The target is limonene-1,2-epoxide hydrolase.

Target sequence: MKGEVRAKEQDHDHHRPRAVVIRYVEAVRDGDADVIYDSFAADATWHYPGDLPISKTWHGRDAIVDDFLGGMGPILVPGSMTIELVGTIAEGDRVVAEWTSKADTVFGTVYDNRCIGVFTVRDGKITSVVEYSDTRHVAAALFPGHGAPVLARTVQAP

Starting minibinder: MFYFTNKEHRKEFLIEMMKNLEEQFMEEMKEVDEDDGDDGNDEKREEIIEQFLEYFGALLELLLAD

This is the structural model for those sequences.
């Protein structure tokens, strides 16, 4: 009768963490602000790569959701944003998610990127994310005038 | 990861982007001026100016919409 201690571990950490991350990415895809906000621990962190204005470690749920995730909203053409979850790989409380993002911008550029994030999930909340993406493309599409040649993307400009 | 929002009235973000665009514009014009040779560089200057005005104008329109 000594084996019942493990019965409640059927909610394995990698299944629960994976489900948390999938729910989060789908909420971003769908614009579900309540689920997006609820997905993070209050003191969560998100590290964005590169040397862009957003390339830093964001501290706290409010900064992550309002200033980082939502900060680019004004320059995106309404209704042009698509996000597709490609897949996840989970081990313990860590989940690697791969997704694609596309959007038209008010600059006439097109954002079209493939990204991964390494998520850590504890107690059903995301506590940290380290993102990896093509930051040269981010600079060219979303931050004209930052590090990328202004003319590099104008060969096909309207 | 970016999340679409209708918070189009975030002035500080738009102003920061306009400052970054101006800084890059000034740097590119300085590089063109330092390359010597006026004839070949005039077309490049016009392209840089036109692109700057297009992007800066788009940001300004957003800033002034509300």
């Amino acid at each position: 009768m000594k084996g019942e201690v493990r019965a409640k571990e059927q909610d394995h950490d990698h299944h629960r963490p994976r489900a948390v991350v999938i729910r989060y990415v789908e909420a971003v895809r769908d614009g579900d602000a309540d689920v997006i906000y609820d997905s993070f621990a209050a003191d969560a962190t998100w590290h964005y790569p590169g040397d862009l204005p957003i390339s830093k470690t964001w501290h706290g749920r409010d900064a992550i959701v309002d200033d980082f995730l939502g900060g680019m909203g004004p320059i995106l053409v309404p209704g042009s944003m698509t996000i597709e979850l490609v897949g996840t790989i989970a081990e313990g409380d860590r989940v690697v998610a791969e997704w694609t993002s596309k959007a038209d911008t008010v600059f006439g550029t097109v954002y079209d990127n493939r990204c991964i994030g390494v998520f850590t999930v504890r107690d059903g909340k995301i506590t940290s994310v380290v993102e990896y993406s093509d930051t040269r493309h981010v600079a060219a599409a979303l931050f004209p005038g930052h590090g990328a040649p202004v003319l590099a993307r104008t060969v096909q400009a309207p | 990861m970016f999340y679409f929002t209708n918070k189009e009235h975030r002035k500080e973000f738009l102003i920061e982007m306009m400052k970054n665009l101006e800084e890059q514009f000034m740097e590119e014009m300085k590089e063109v001026d330092e390359d010597d040779g006026d004839d070949g560089n005039d077309e490049k200057r016009e392209e840089i100016i036109e692109q700057f005005l297009e992007y800066f104008g788009a940001l300004l329109e957003l800033l002034l919409a509300d």

All structures and effects described here are computed predictions, with no binding measurements behind them.

The first mutant combines H9F, R10Q, E23K and I48L, and is predicted to improve binding. The starting binder cannot be placed reliably, but now its F9 rests on target G71, M72 and P74, and its L48 on target V150 and L151. Binder Q10 only grazes target D67, and K23 has no steady partner. Nonpolar packing plausibly helps, though no mutation is tested alone. This becomes the current lead.

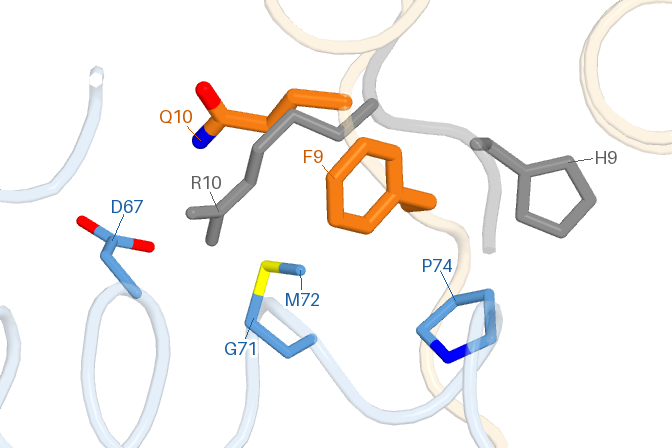
H9F and R10Q near target D67, G71, M72 and P74, with the old binder overlaid on the new pose, old side chains gray, new ones orange and target residues blue. Each close-up shows one of several predicted models, with close polar atoms joined by dashes; a bond that most other predictions lack is treated as absent in the text.

K44V leaves predicted binding about the same and is not kept. In the binder's second helix, lysine brushes target L151 and valine brushes L151 and R153, suggesting a peripheral position.

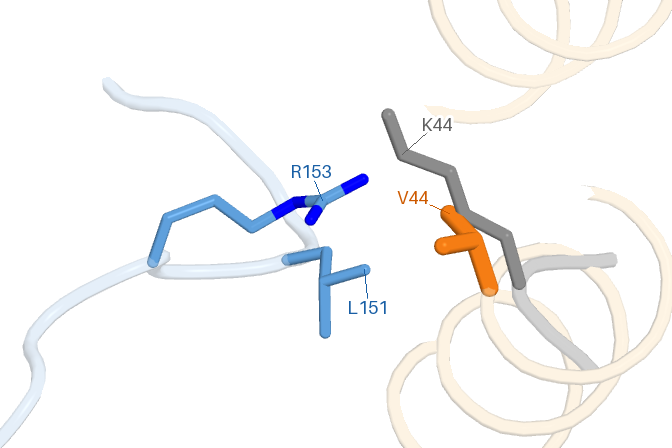
K44V beside target L151 and R153.

For M1F, F4K and M26E together, the predicted effect is neutral. The binder's N-terminal loop gives up M1's packing on target V28, W46, L69 and W99, and F4's on target P78, while position 26 has no stable contact either way. The pose shifts, and new contacts may compensate, including a hydrogen bond from binder Q10 to the backbone of target G70. The current lead stays.

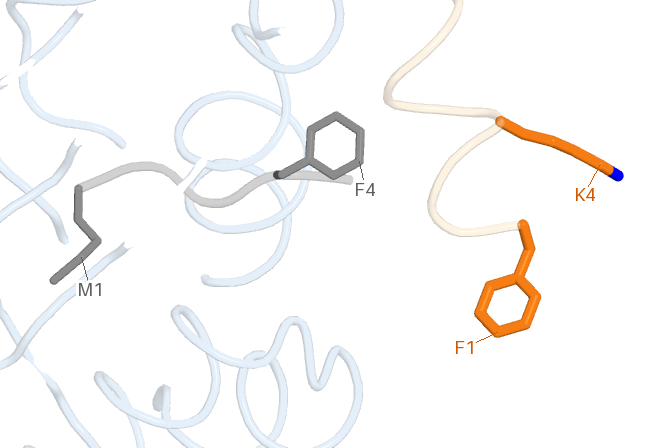
M1F and F4K, with the old binder overlaid on the new pose and no target residue close enough to draw.

Y3H, F9Y, E28D and E47D are predicted to weaken binding and are dropped. Binder H3 keeps the backbone hydrogen bond to target L69 but trades I36 and G70 for V65. Binder Y9, with its added hydroxyl, loses target G71, M72 and P74. The shorter D28 loses hydrogen bonds to the target backbone at V150 and L151, while binder D47 still meets L151. Any of these losses could contribute.

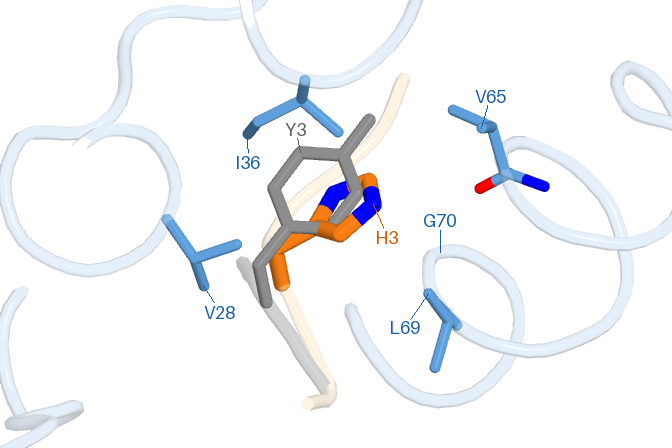
Y3H among target V28, I36, V65, L69 and G70.

With N20D, E22Y and L62A, the predicted effect is positive, and all three join the current lead. Binder D20 preserves a hydrogen bond to target H146, for which a carboxylate is a reasonable partner, and Y22, like E22, makes no lasting contact. Binder A62 settles against target P74, which leucine only skimmed. The smaller side chain may allow a closer fit, since binder L14 also reaches P74 and binder F13 gains target I54.

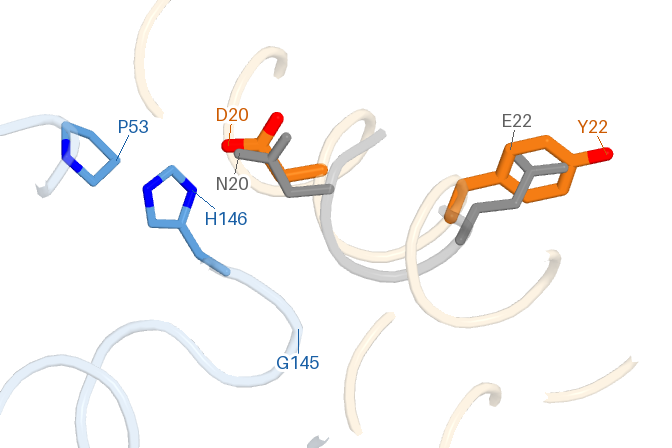
N20D and E22Y with target P53, G145 and H146.

F4R, Y55K and A62M are predicted to impair binding severely and are discarded. In the current lead, F4 lies on target P78, Y55 on target F107, P144 and V150, and A62 on target P74. The mutant has no reliable placement. Putting charges on nonpolar surfaces is a likely cost, but the three effects cannot be separated.

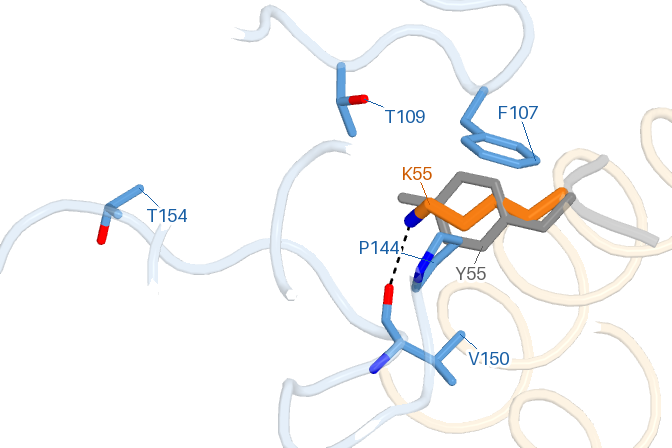
Y55K with target F107, P144 and V150.

The predicted effect of Y3W, M17Y and Q51Y is strongly negative, so the current lead stands. Before mutation, binder Y3 fits against target I36, V65, L69 and G70, binder M17 against target F143, and binder Q51 against target L151. Each replacement is bulkier, so crowding is possible, but the mutant's pose is too uncertain to show it.

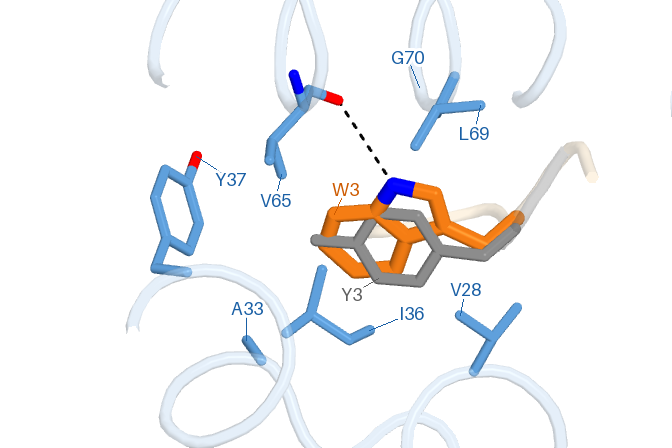
Y3W among target I36, V65, L69 and G70.

F2R alone is predicted to strengthen binding and enters the current lead. Binder F2 sat in a hydrophobic pocket of target Y48, I54, M72, Y111 and L142. Arginine instead lies against target Y37 and forms salt bridges with D62 and D66. The pose shifts: binder M1 leaves target V28, W46 and L69, binder N6 and Q10 gain hydrogen bonds to target D67 and G70, and binder F9 reaches target W58. The benefit may come from this rearrangement as much as from charge pairing.

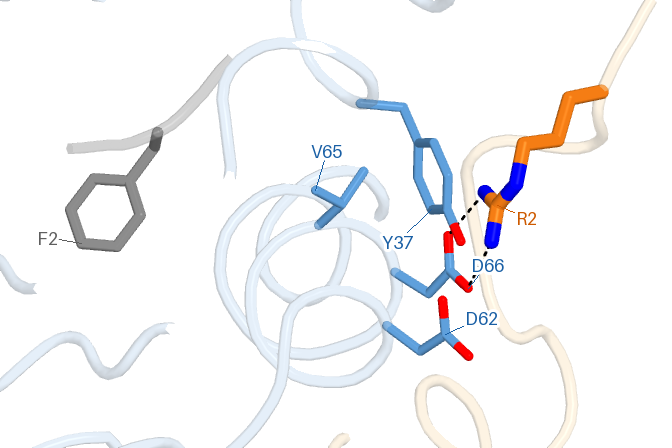
F2R with target Y37, D62, V65 and D66, the old binder overlaid on the new pose.

Pairing F9A with E28K is predicted to weaken binding greatly, and neither is kept. Alanine cannot reproduce the ring's packing on target W58 and D67. Binder K28 hydrogen-bonds to the backbone of target G145, abandoning glutamate's hold on P149, V150 and L151. The binder moves and its R2 salt bridges break, perhaps because two separate anchors loosen at once.

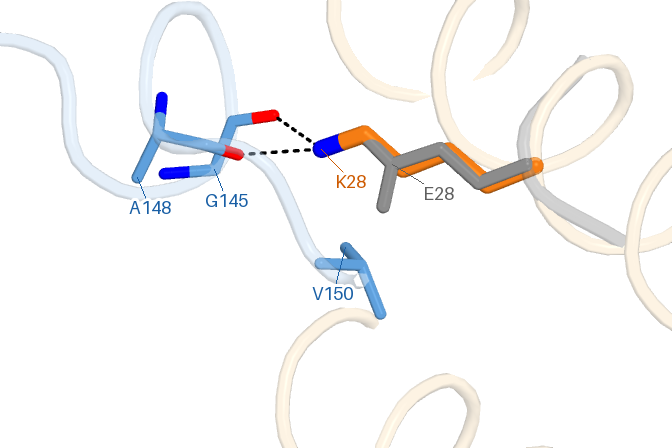
E28K with target G145, A148 and V150, the old binder overlaid on the new pose.

For R2W with F9V, the predicted effect is sharply negative, and the current lead is unchanged. Tryptophan cannot form arginine's salt bridges to target D62 and D66, and valine offers less surface than phenylalanine to target W58. Either could matter, but no dependable pose emerges to inspect.

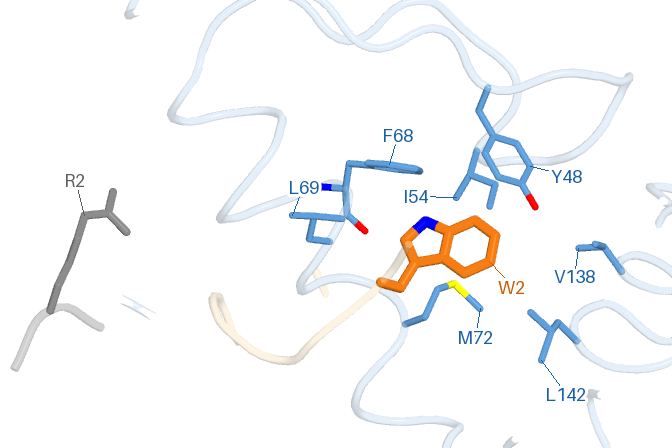
R2W overlaid on the earlier pose, near target Y48, I54, M72 and L142.

F13L and E46K are predicted to improve binding, and both are carried forward. Binder F13 touched target P53, I54, M72 and F143, whereas leucine keeps only I54. Position 46 has no steady partner before or after. These local contacts do not explain the gain. It may arise nearby, where binder N6 adds a backbone hydrogen bond with target D66 and binder F9 packs against target G71.

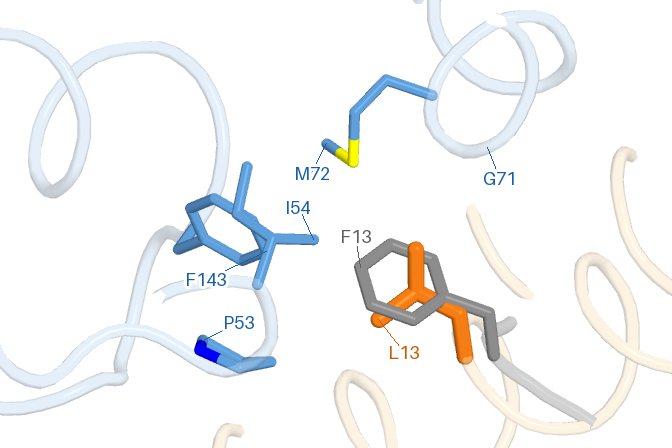
F13L among target P53, I54, G71, M72 and F143.

F4Y makes no clear difference to predicted binding, so F4 stays. By now this binder residue sits on target A33, I36 and V65. Tyrosine keeps A33, reaches target Y37 and hydrogen-bonds to target D34, apparently an even trade for the packing it loses.

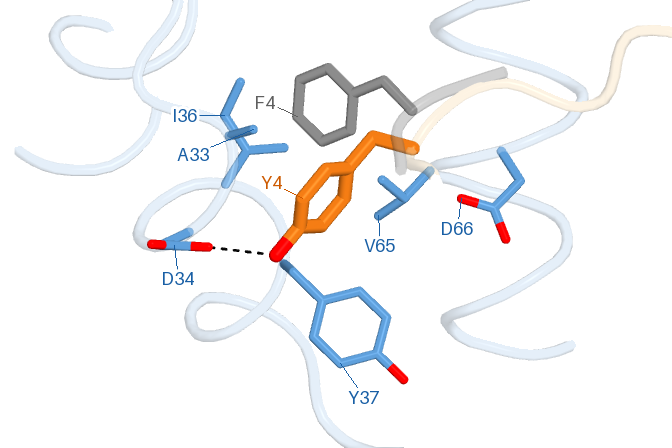
F4Y with target A33, D34, I36, Y37 and V65.

Combining R2F, L48I and Y55D is predicted to impair binding, and the mutant is set aside. Binder F2 returns to its hydrophobic pocket, but the pose shifts and binder N6 loses its backbone bond with target D66. Binder I48 retains target V150 and L151. Binder D55 retains target F107 and P144, although a carboxylate probably suits them less well than a ring.

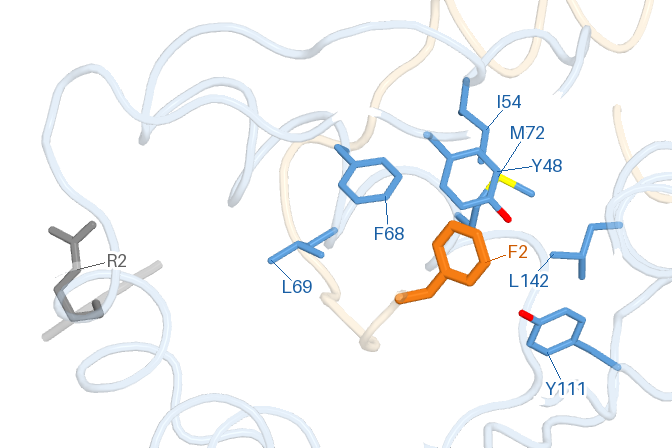
R2F with target Y48, I54, M72, Y111 and L142, the old binder overlaid on the new pose.

T5G, E28D and E54V have a positive predicted effect and pass into the current lead. Binder G5 lightly touches target G70 as well as D66, and position 54 still just brushes target F107. Binder D28 keeps target P149 and the hydrogen bond to V150's backbone, so aspartate is tolerated here despite appearing in an earlier losing mutant. Glycine's flexibility may help the loop settle, as binder F4 gains target L69 and G70, but its contribution is not isolated.

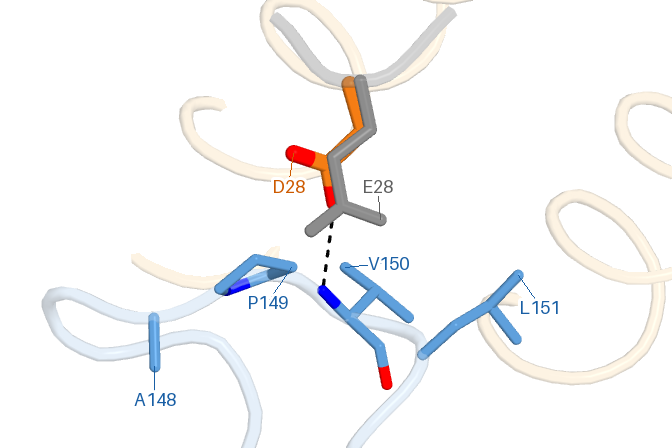
E28D beside target A148, P149, V150 and L151.

M1F with E8K is predicted to leave binding essentially unchanged and is not adopted. Neither binder position engages the target consistently, with the old side chains or the new.

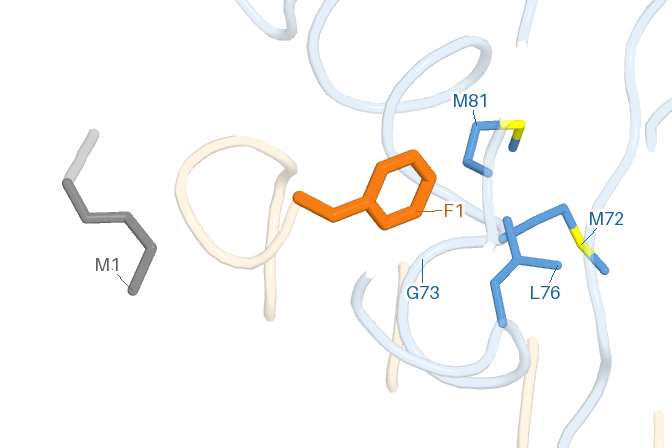
M1F near target M72, G73, L76 and M81, the old binder overlaid on the new pose.

R2F on its own is predicted to weaken binding greatly, so arginine stays. In the current lead, R2 merely grazes target A33, so lost salt bridges cannot be the explanation. Binder F2 reaches target M72 and L142, and binder M1 gains target Y24, V28 and W99, but binder F4 comes off target I36, V65 and L69. Phenylalanine at position 2 seems to draw the loop into a less favorable arrangement, consistent with the earlier exchanges between these two residues.

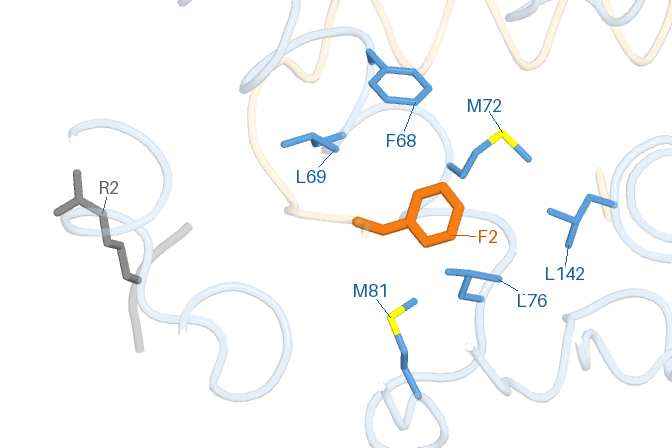
R2F near target F68, L69, M72 and L142, the old binder overlaid on the new pose.

The best design overall is the lead that gained T5G, E28D and E54V. It has a confidently modelled interface and is predicted to bind far better than the start.

Final sequence: MRYFGNKEFQKELLIEMMKDLYKQFMEDMKEVDEDDGDDGNDEKRKELIEQFLVYFGALLEALLAD

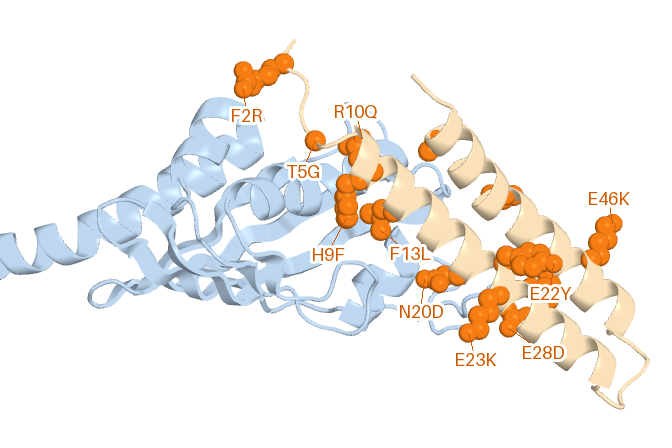
The whole final complex, with the target pale blue, the binder pale orange and side chains that differ from the start as orange spheres.

The predictions favor a binder that combines nonpolar packing with a few well-placed hydrogen bonds. In the N-terminal loop, they favor an aromatic ring at position 4, with phenylalanine covering target A33, I36, V65 and L69, and N6 bonding to target D66 and D67. Arginine is preferred to phenylalanine at binder position 2, apparently for the loop arrangement it permits. That is the only gain isolated by single mutations, so the other preferences rest largely on contacts and grouped changes.

In the first helix, the favored binder has F9 against target W58, D67 and G71, Q10 bonding to the backbone of target G70, and nonpolar M17 against target M72, F107 and F143. Hydrogen-bond acceptors at binder positions 20 and 28 meet target H146 and the V150 backbone. In the second helix, L48 and Q51 cover target V150 and L151, aromatic Y55 lies on target F107 and P144, and small A62 fits against target P74.

The predictions argue against large aromatics at binder position 2, small side chains at 9, lysine at 28, a charge at 55, and enlarging 3, 17 and 51 together. They also caution against filling a hydrophobic pocket when doing so pulls neighboring binder residues away from their partners.